The target was a PadR family transcriptional regulator from Bradyrhizobium, with the sequence: MTDSANQIQLKKGALELCVLALLARRESYAYEIASTLAAGVGMSEGTIYPLMRRMQDDGLVDTRLAESSSGPPRKYYRLTPAGRSAFAAQKREWRSFTDAVDQLLGDR

The starting design was an 81-residue minibinder: MSDLSRSERRLMRRYQRRLLRRMLRRQGLSRATVRRSAYSKKPEQRDLFFFLREDFKAEFRDLFGDISNDEADAVFREVLD

A model of the two together, with the target as the first chain:
């Protein structure tokens, strides 16, 4: 499935927020995050791994390596305190932005 | 776009392999463990490999600039095989 140029831009603006929202519920690994988001906003492995690296570099998440009985170890991500603060702020900003856009679109 | 001589490309690749081996050692990861992830046919099991590829690209970028996923994959193949 190929996203349109408009869909790509909208998704890029929301991807970090979506990841923050998932991690606010529980820690997870990148494949699981990408799989969860694929049905809604669309996410590929070419997008998720650079995104998670950037979020780690920005201090929004940290990681732990977990052993697995059925395969290679997995890198789990969890929100840092800065990540939880960013989630709250970005959620509020997103709601404000989408309310403004919806008002301009003038419908449902 | 920078063109490297054949001997410069060989030296760069040797350095890339050393950097990758050092990175894996620092993280306590054996070649066998990384190989299991990198060559798994189950996409969910390749998660570790993709994470390490981003780490390697970031460490290399800090020293020498960006490399592609294809170039990183080639370095991984040489170290893992």
């Amino acid at each position: 499935m190929t996203d349109s140029a408009n869909q790509i831009q909208l998704k890029k603006g929301a991807l970090e927020l979506c990841v923050l929202a998932l991690l606010a519920r529980r820690e997870s690994y990148a494949y699981e995050i990408a799989s969860t988001l694929a049905a809604g906003v669309g996410m590929s492995e070419g997008t998720i791994y650079p995104l998670m690296r950037r979020m780690q570099d920005d201090g929004l998440v940290d990681t732990r390596l977990a052993e697995s009985s059925s395969g290679p170890p997995r890198k789990y991500y969890r929100l840092t305190p800065a990540g939880r603060s960013a989630f709250a702020a970005q959620k509020r900003e997103w709601r404000s932005f989408t309310d403004a856009v919806d008002q301009l679109l003038g419908d449902r | 776009m920078s063109d490297l001589s054949r001997s410069e490309r060989r030296l760069m690749r040797r350095y890339q392999r050393r950097l990758l081996r050092r990175m894996l050692r620092r993280q306590g990861l054996s070649r066998a463990t990384v190989r299991r992830s990198a060559y798994s046919k189950k996409p969910e099991q390749r998660d570790l490999f993709f994470f390490l590829r981003e780490d390697f690209k970031a460490e290399f970028r800090d020293l020498f600039g960006d490399i592609s996923n294809d170039e990183a994959d080639a370095v991984f193949r040489e170290v893992l095989d």

The site combined a helical face of the target, bearing Tyr31, Tyr49, Pro50 and Arg53, with a loop from Ser70 to Pro73 and the strand residue Lys75. The binder's second helix met the loop. Its third helix lay along the helical face, where binder Asp47 hydrogen-bonded to target Tyr49 and the Tyr31 backbone, and binder Asp55 formed a salt bridge with target Arg53.

All structures and binding effects here were computed, and only experiments could confirm them. Each variant made swaps in the baseline, meaning the best binder design up to that point.

## Variant 1: T33D and Q45E

Binder Thr33, in the second helix, rested on target Pro73. Binder Gln45, in the third, touched target Pro72 and hydrogen-bonded to the Ser70 backbone. The variant was superior by the score and became the baseline.

The proline contacts survived, though the hydrogen bond did not. Binder Arg36 now bonded to the target Gly71 backbone, while binder Leu29 and Leu48 reached target Leu65 and Pro73, respectively, suggesting a closer fit around the loop.

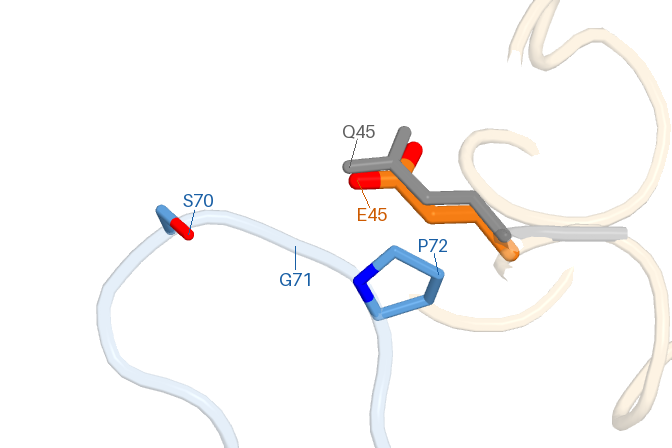
Q45E beside target Ser70, Gly71 and Pro72, with the old side chain gray, the new one orange and target residues blue. Dashes in these pictures mark polar contacts in a single prediction; a bond that most other predictions lack is treated as absent in the text.

## Variant 2: F50Y and D62R

In the binder's third helix, Phe50 lay against target Tyr49, while Asp62 had no lasting contact. By the model, this variant was more likely to bind, and both swaps were kept. Tyr50 touched target Glu45 as well as Tyr49, while Arg62 stayed clear. The added hydroxyl may have suited that partly polar surface.

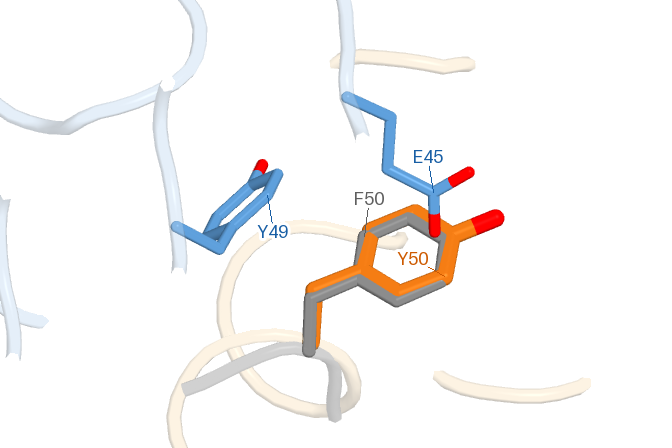
F50Y beside target Glu45 and Tyr49.

## Variant 3: F56V and A58S

Along the same helix, Phe56 had no steady target partner, and Ala58 touched target Arg53. The pair proved superior by the score and was carried forward. Val56 and Ser58 showed the same pattern, so the contacts did not explain the gain.

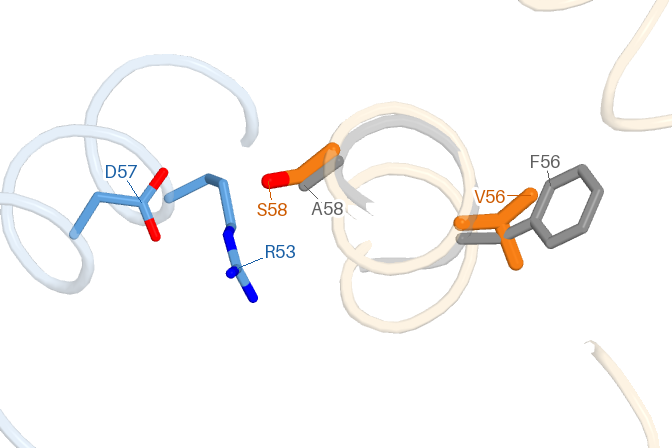
A58S and F56V with target Arg53 and Asp57.

## Variant 4: E44I and E54L

Binder Glu44, early in the third helix, rested on target Tyr31, while binder Glu54 spanned target Tyr49, Pro50 and Arg53. The variant was far less likely to bind, by the model, and was dropped. No reliable complex emerged. Removing acidic groups may have weakened attraction to a site rich in basic residues.

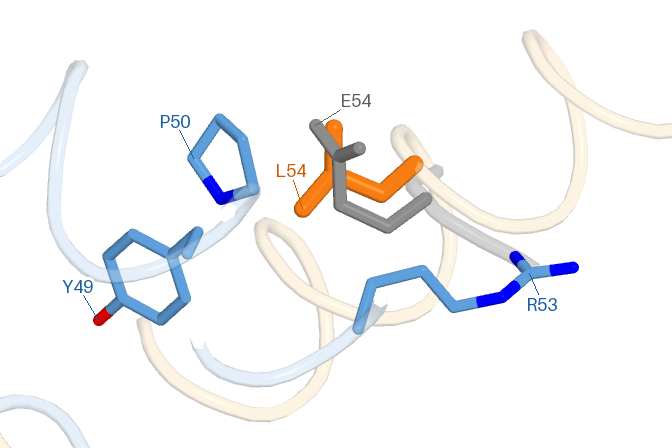
E54L with target Tyr49, Pro50 and Arg53.

## Variant 5: R36Q and E44M

Binder Arg36 bonded to the target Gly71 backbone and touched Pro72; binder Glu44 met target Tyr31. The result was inferior by the score, so the baseline stood. Gln36 lay against the loop without the hydrogen bond, and Met44 still touched Tyr31. The shorter reach of glutamine was one plausible cause, the lost acid another.

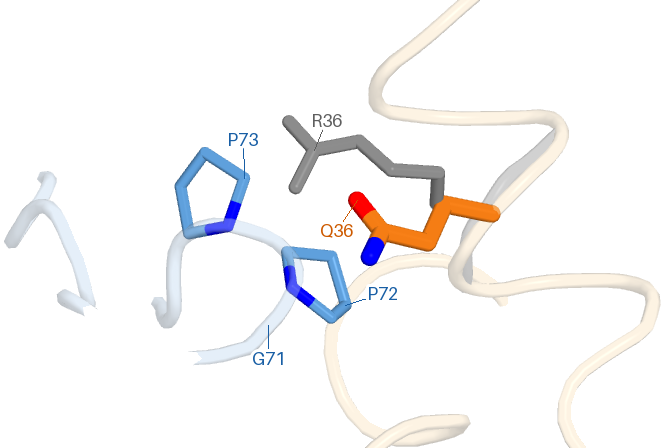
R36Q beside target Gly71, Pro72 and Pro73.

## Variant 6: F51V and R61E

Binder Phe51 extended from the third helix to target Thr63, Lys75 and Tyr77, while binder Arg61 made no stable contact. The model rated this variant more likely to bind, and it became the baseline.

Val51 touched target Tyr49 instead, and binder Asp55 gained a salt bridge to target Lys75. Removing the ring may have freed the lysine to pair with the aspartate. Glu61 remained off the interface, though its reversed charge could also have contributed.

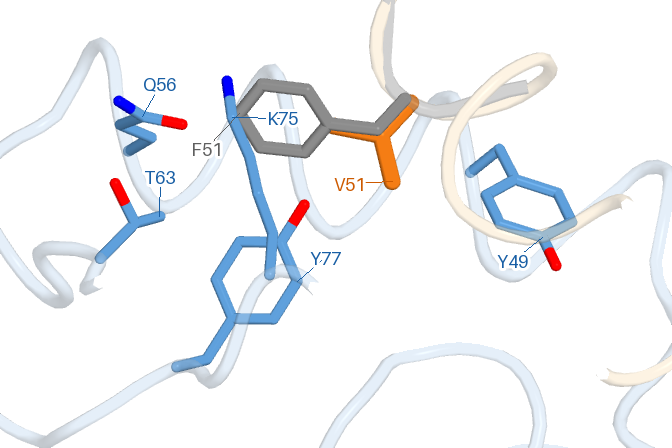
F51V among target Tyr49, Thr63, Lys75 and Tyr77.

## Variant 7: Q27I and D33P

Gln27, in the binder's first helix, hydrogen-bonded to target Lys75, and binder Asp33 sat against target Pro73. Far inferior by the score, the variant was discarded. Its placement on the target was uncertain. Isoleucine cannot make that hydrogen bond and proline can disrupt a helix, so either could have been responsible.

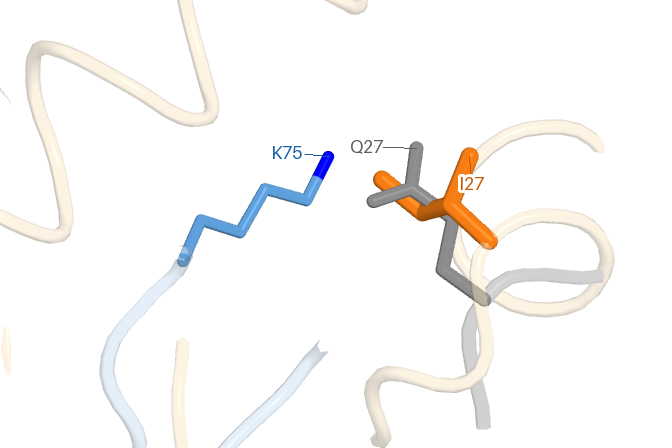
Q27I near target Lys75, with the variant overlaid on the baseline pose.

## Variant 8: E44M and E45M

These neighboring binder glutamates touched target Tyr31 and Pro72, respectively. Replacing them made binding far less likely, by the model, and neither swap was kept. No dependable arrangement was predicted, but the loss of negative charge near target Arg74 offered a possible explanation.

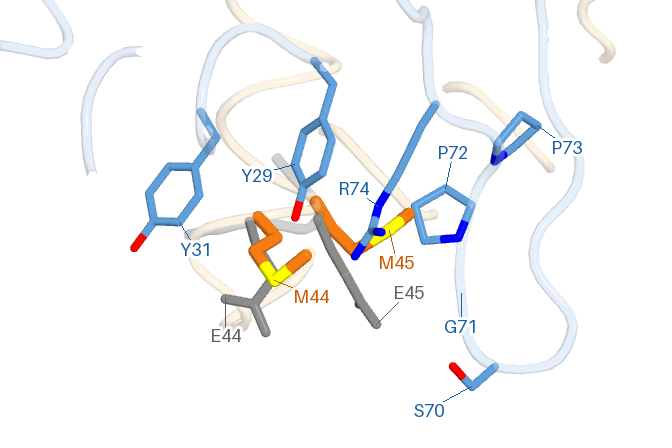
E44M and E45M overlaid on the baseline pose, near target Tyr31, Pro72 and Arg74.

## Variant 9: Y50G and E54F

Binder Tyr50 and Glu54 both leaned on target Tyr49, with the glutamate also reaching target Pro50 and Arg53. This variant was far inferior by the score and was rejected.

Phe54 kept those neighbors, but Gly50 only grazed Tyr49. Binder Asp47 lost its hold on that tyrosine, and binder Asp55 its bridge to target Lys75. Removing one ring and adding another probably disturbed the seating of the helix.

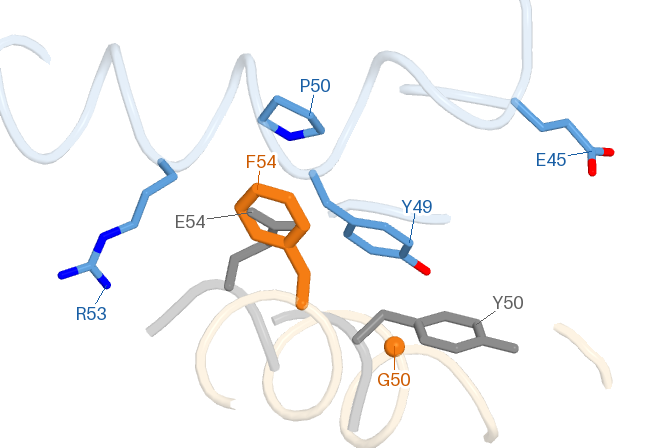
E54F and Y50G with target Glu45, Tyr49, Pro50 and Arg53.

## Variant 10: D47F and D55E

Binder Asp47 nestled among target Tyr29, Tyr31 and Tyr49, making its original hydrogen bonds, while binder Asp55 bridged target Arg53 and Lys75. The model judged the variant far less likely to bind, and it was set aside. It had no trustworthy pose. Phenylalanine cannot replace aspartate's hydrogen bonds, and the longer glutamate may have misplaced its charge.

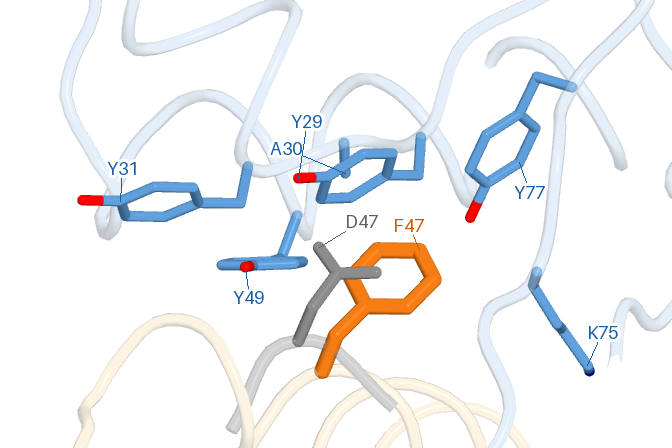
D47F overlaid on the baseline pose, among target Tyr29, Ala30, Tyr31 and Tyr49.

## Variant 11: D33W and D47M

Binder Asp33 touched target Pro73, and binder Asp47 bonded to target Tyr49 and the Tyr31 backbone. By the score the variant was far inferior, leaving the baseline unchanged. No convincing complex formed in the prediction. This again suggested a need for Asp47, although the bulky tryptophan could have shared the blame.

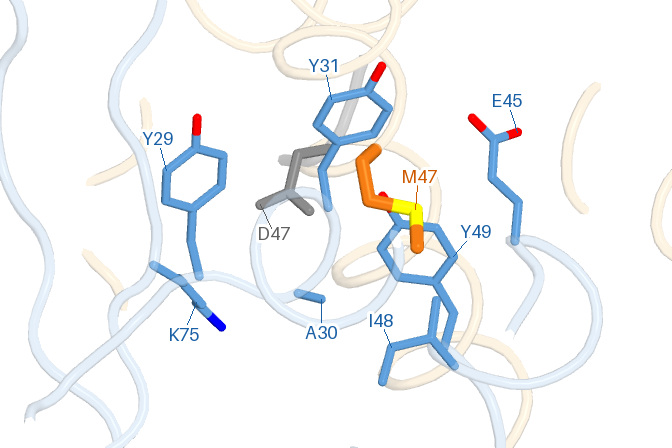
D47M overlaid on the baseline pose, near target Tyr29, Tyr31, Ile48 and Tyr49.

## Variant 12: Q27Y and V51W

Binder Gln27 bonded to target Lys75, and binder Val51 touched target Tyr49. The variant was less likely to bind, by the model, and was not retained. Tyr27 merely brushed target Leu65, while Trp51 spread across target Tyr49, Leu65 and Lys75. The broader packing apparently did not repay the lost hydrogen bond, or itself crowded the lysine.

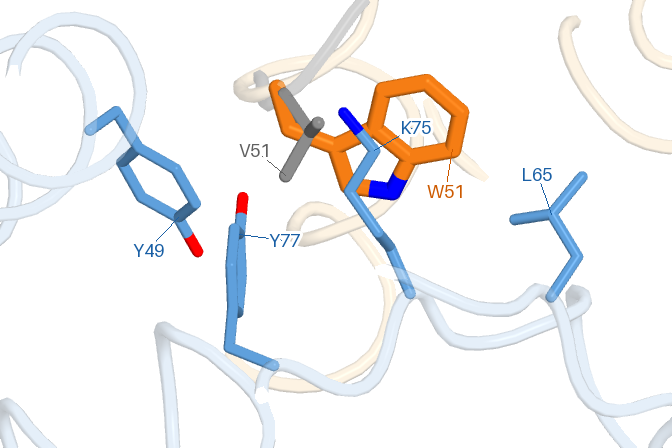
V51W among target Tyr49, Leu65, Lys75 and Tyr77.

## Variant 13: S37A and Y50R

Ser37, in the binder's second helix, met target Pro72, and binder Tyr50 met target Tyr49. The variant was about level by the score, so the baseline stayed. Both contacts persisted, and Arg50 added a salt bridge to target Glu45. Arginine's long side chain seemed to substitute for the ring, with the cost of shedding water perhaps offsetting the new bridge.

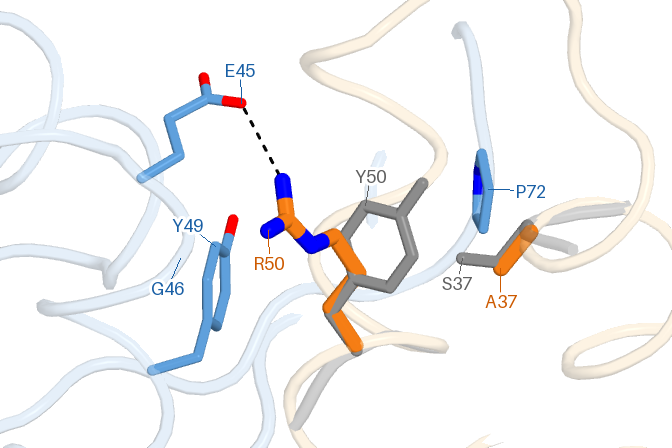
Y50R and S37A with target Glu45, Tyr49 and Pro72.

## Variant 14: L29F and E44I

Leu29, in a binder loop, lay against target Leu65 and Pro73, while binder Glu44 touched target Tyr31. The pair was inferior by the score and was dropped. Phe29 kept only Leu65. Ile44 added target Tyr29 and Arg74, but binder Asp47 lost touch with Tyr29. A hydrocarbon side chain may have been a poor neighbor for that arginine.

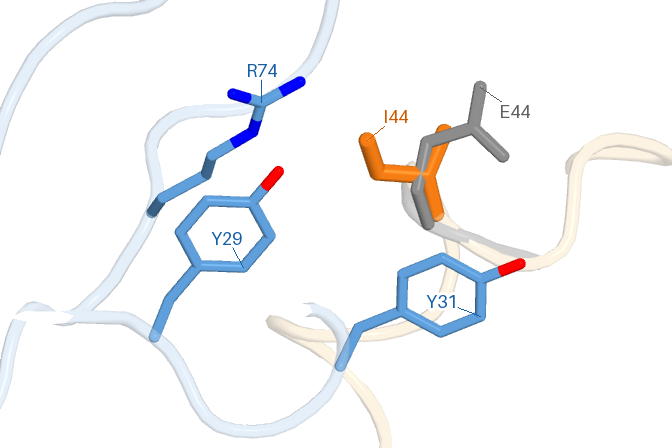
E44I beside target Tyr29, Tyr31 and Arg74.

## Variant 15: E54D and D55P

Binder Glu54 covered target Tyr49, Pro50 and Arg53, and binder Asp55 paired with target Arg53 and Lys75. Binding was far less likely, by the model, and the baseline held.

Asp54 gained a salt bridge to Arg53, but Pro55 could form none, and binder Leu48 and Ser58 lost contacts. Proline, lacking a backbone amide hydrogen, probably also distorted the helix.

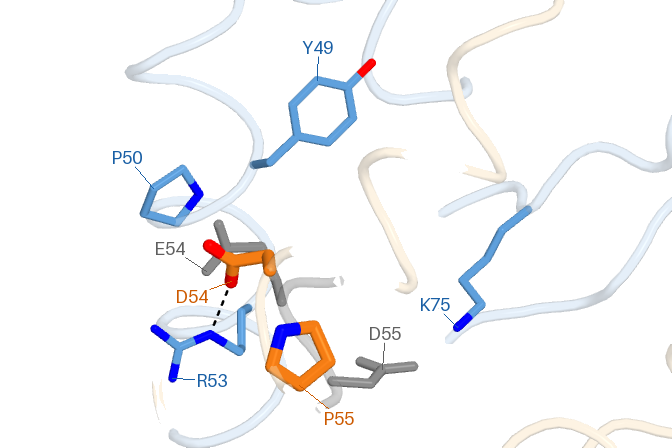
E54D and D55P with target Tyr49, Pro50, Arg53 and Lys75.

## Variant 16: D33F and D55W

Binder Asp33 rested on target Pro73, while binder Asp55 engaged target Arg53 and Lys75. The variant came out far inferior by the score and was discarded. It could not be placed with confidence. A large neutral ring was probably ill suited to the positive charges around position 55, though Phe33 may also have mattered.

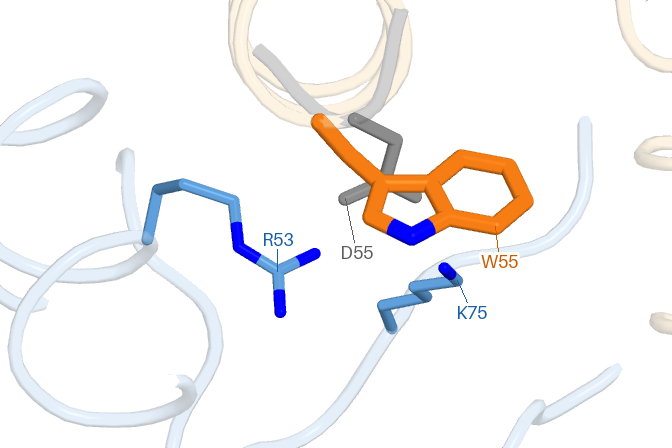
D55W overlaid on the baseline pose, beside target Arg53 and Lys75.

## Variant 17: V51M and E54F

Binder Val51 and Glu54 shared target Tyr49, and the glutamate also touched target Pro50 and Arg53. By the model, the variant was far less likely to bind, and it was rejected.

Phe54 kept the same partners, while Met51 extended to target Lys75 and Tyr77. Binder Asp55 lost its Lys75 bridge, and binder Asp33 approached the like-charged target Glu67. Crowding at the lysine and poorer charge matching were both plausible causes.

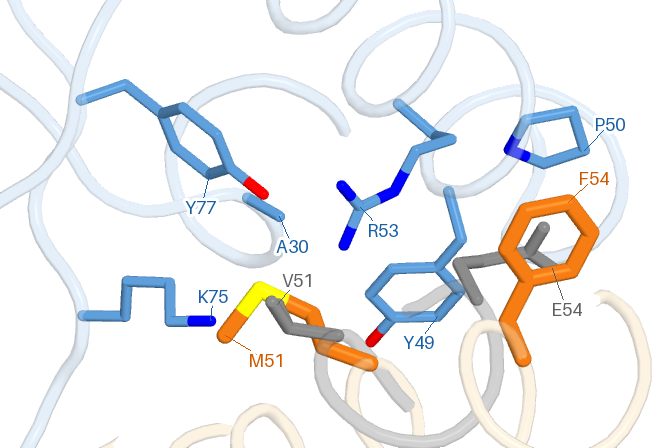
E54F and V51M with target Tyr49, Pro50, Arg53, Lys75 and Tyr77.

## Variant 18: Q27E and L48E

Binder Gln27 hydrogen-bonded to target Lys75, and binder Leu48, in the third helix, touched target Pro73. The variant ranked as inferior by the score and was not kept.

Glu48 formed a salt bridge with target Arg74, but Glu27 had no lasting partner. Binder Asp33 and Arg36 shifted along the target loop, and binder Leu29 left target Leu65. The new bridge apparently failed to compensate for these changes.

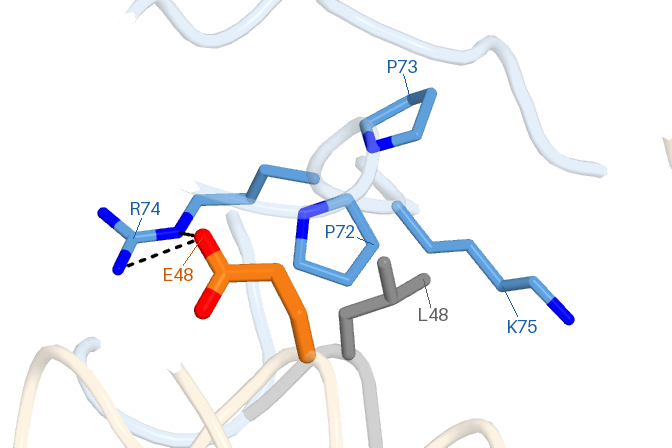
L48E beside target Pro72, Pro73, Arg74 and Lys75.

## Variant 19: L29I and V51S

Binder Leu29 touched target Leu65 and Pro73, and binder Val51 touched target Tyr49. The variant was about as likely to bind, by the model, and the baseline remained. Ile29 retained Leu65 alone, while Ser51 met target Lys75. Small size thus seemed more important than hydrophobicity at position 51.

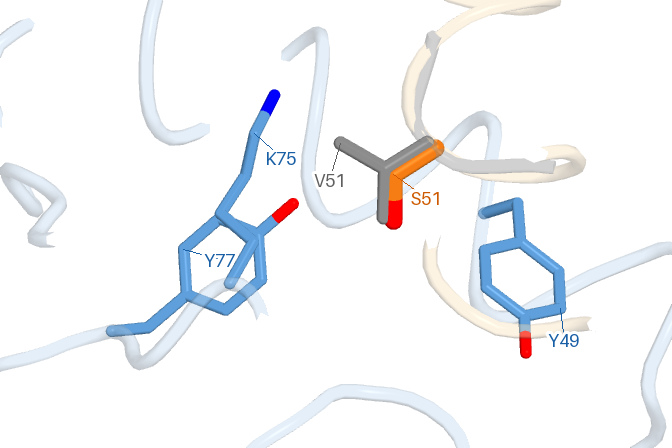
V51S with target Tyr49, Lys75 and Tyr77.

## The final design and what the predictions favored

The best design was variant 6, which carried T33D, Q45E, F50Y, F51V, F56V, A58S, R61E and D62R. It was far superior to the start by the score, with a confidently predicted interface.

Its sequence was: MSDLSRSERRLMRRYQRRLLRRMLRRQGLSRADVRRSAYSKKPEERDLFYVLREDVKSEFERLFGDISNDEADAVFREVLD

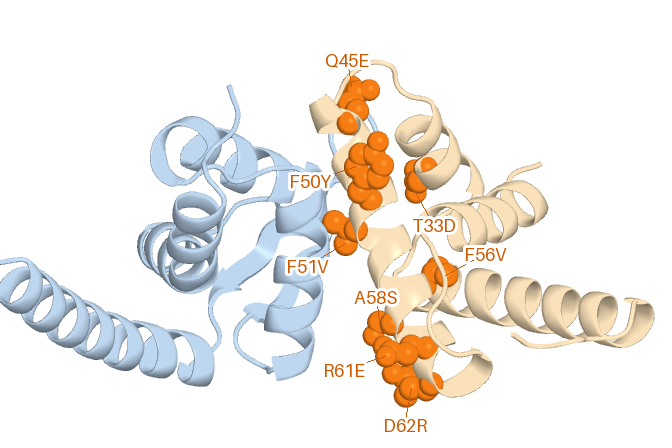
The final complex, with the target pale blue, the binder pale orange and side chains that differ from the start as orange spheres.

Because swaps came in pairs, preferences at single positions remained inferences. The predictions favored an acidic face on the binder's third helix: Asp47 hydrogen-bonding to target Tyr49 and the Tyr31 backbone, Glu54 lying across target Tyr49, Pro50 and Arg53, and Asp55 pairing with target Arg53 and Lys75. They also favored glutamates at binder positions 44 and 45, a large side chain with a polar tip at 50, and a small one at 51.

Around the target's loop and strands, the preferred design kept hydrogen bonds from binder Gln27 and Arg36, with packing from binder Leu29, Asp33 and Leu48. The predictions argued against replacing interface acids with hydrophobic residues, putting proline or glycine into the contacting helices, and adding bulk beside target Lys75.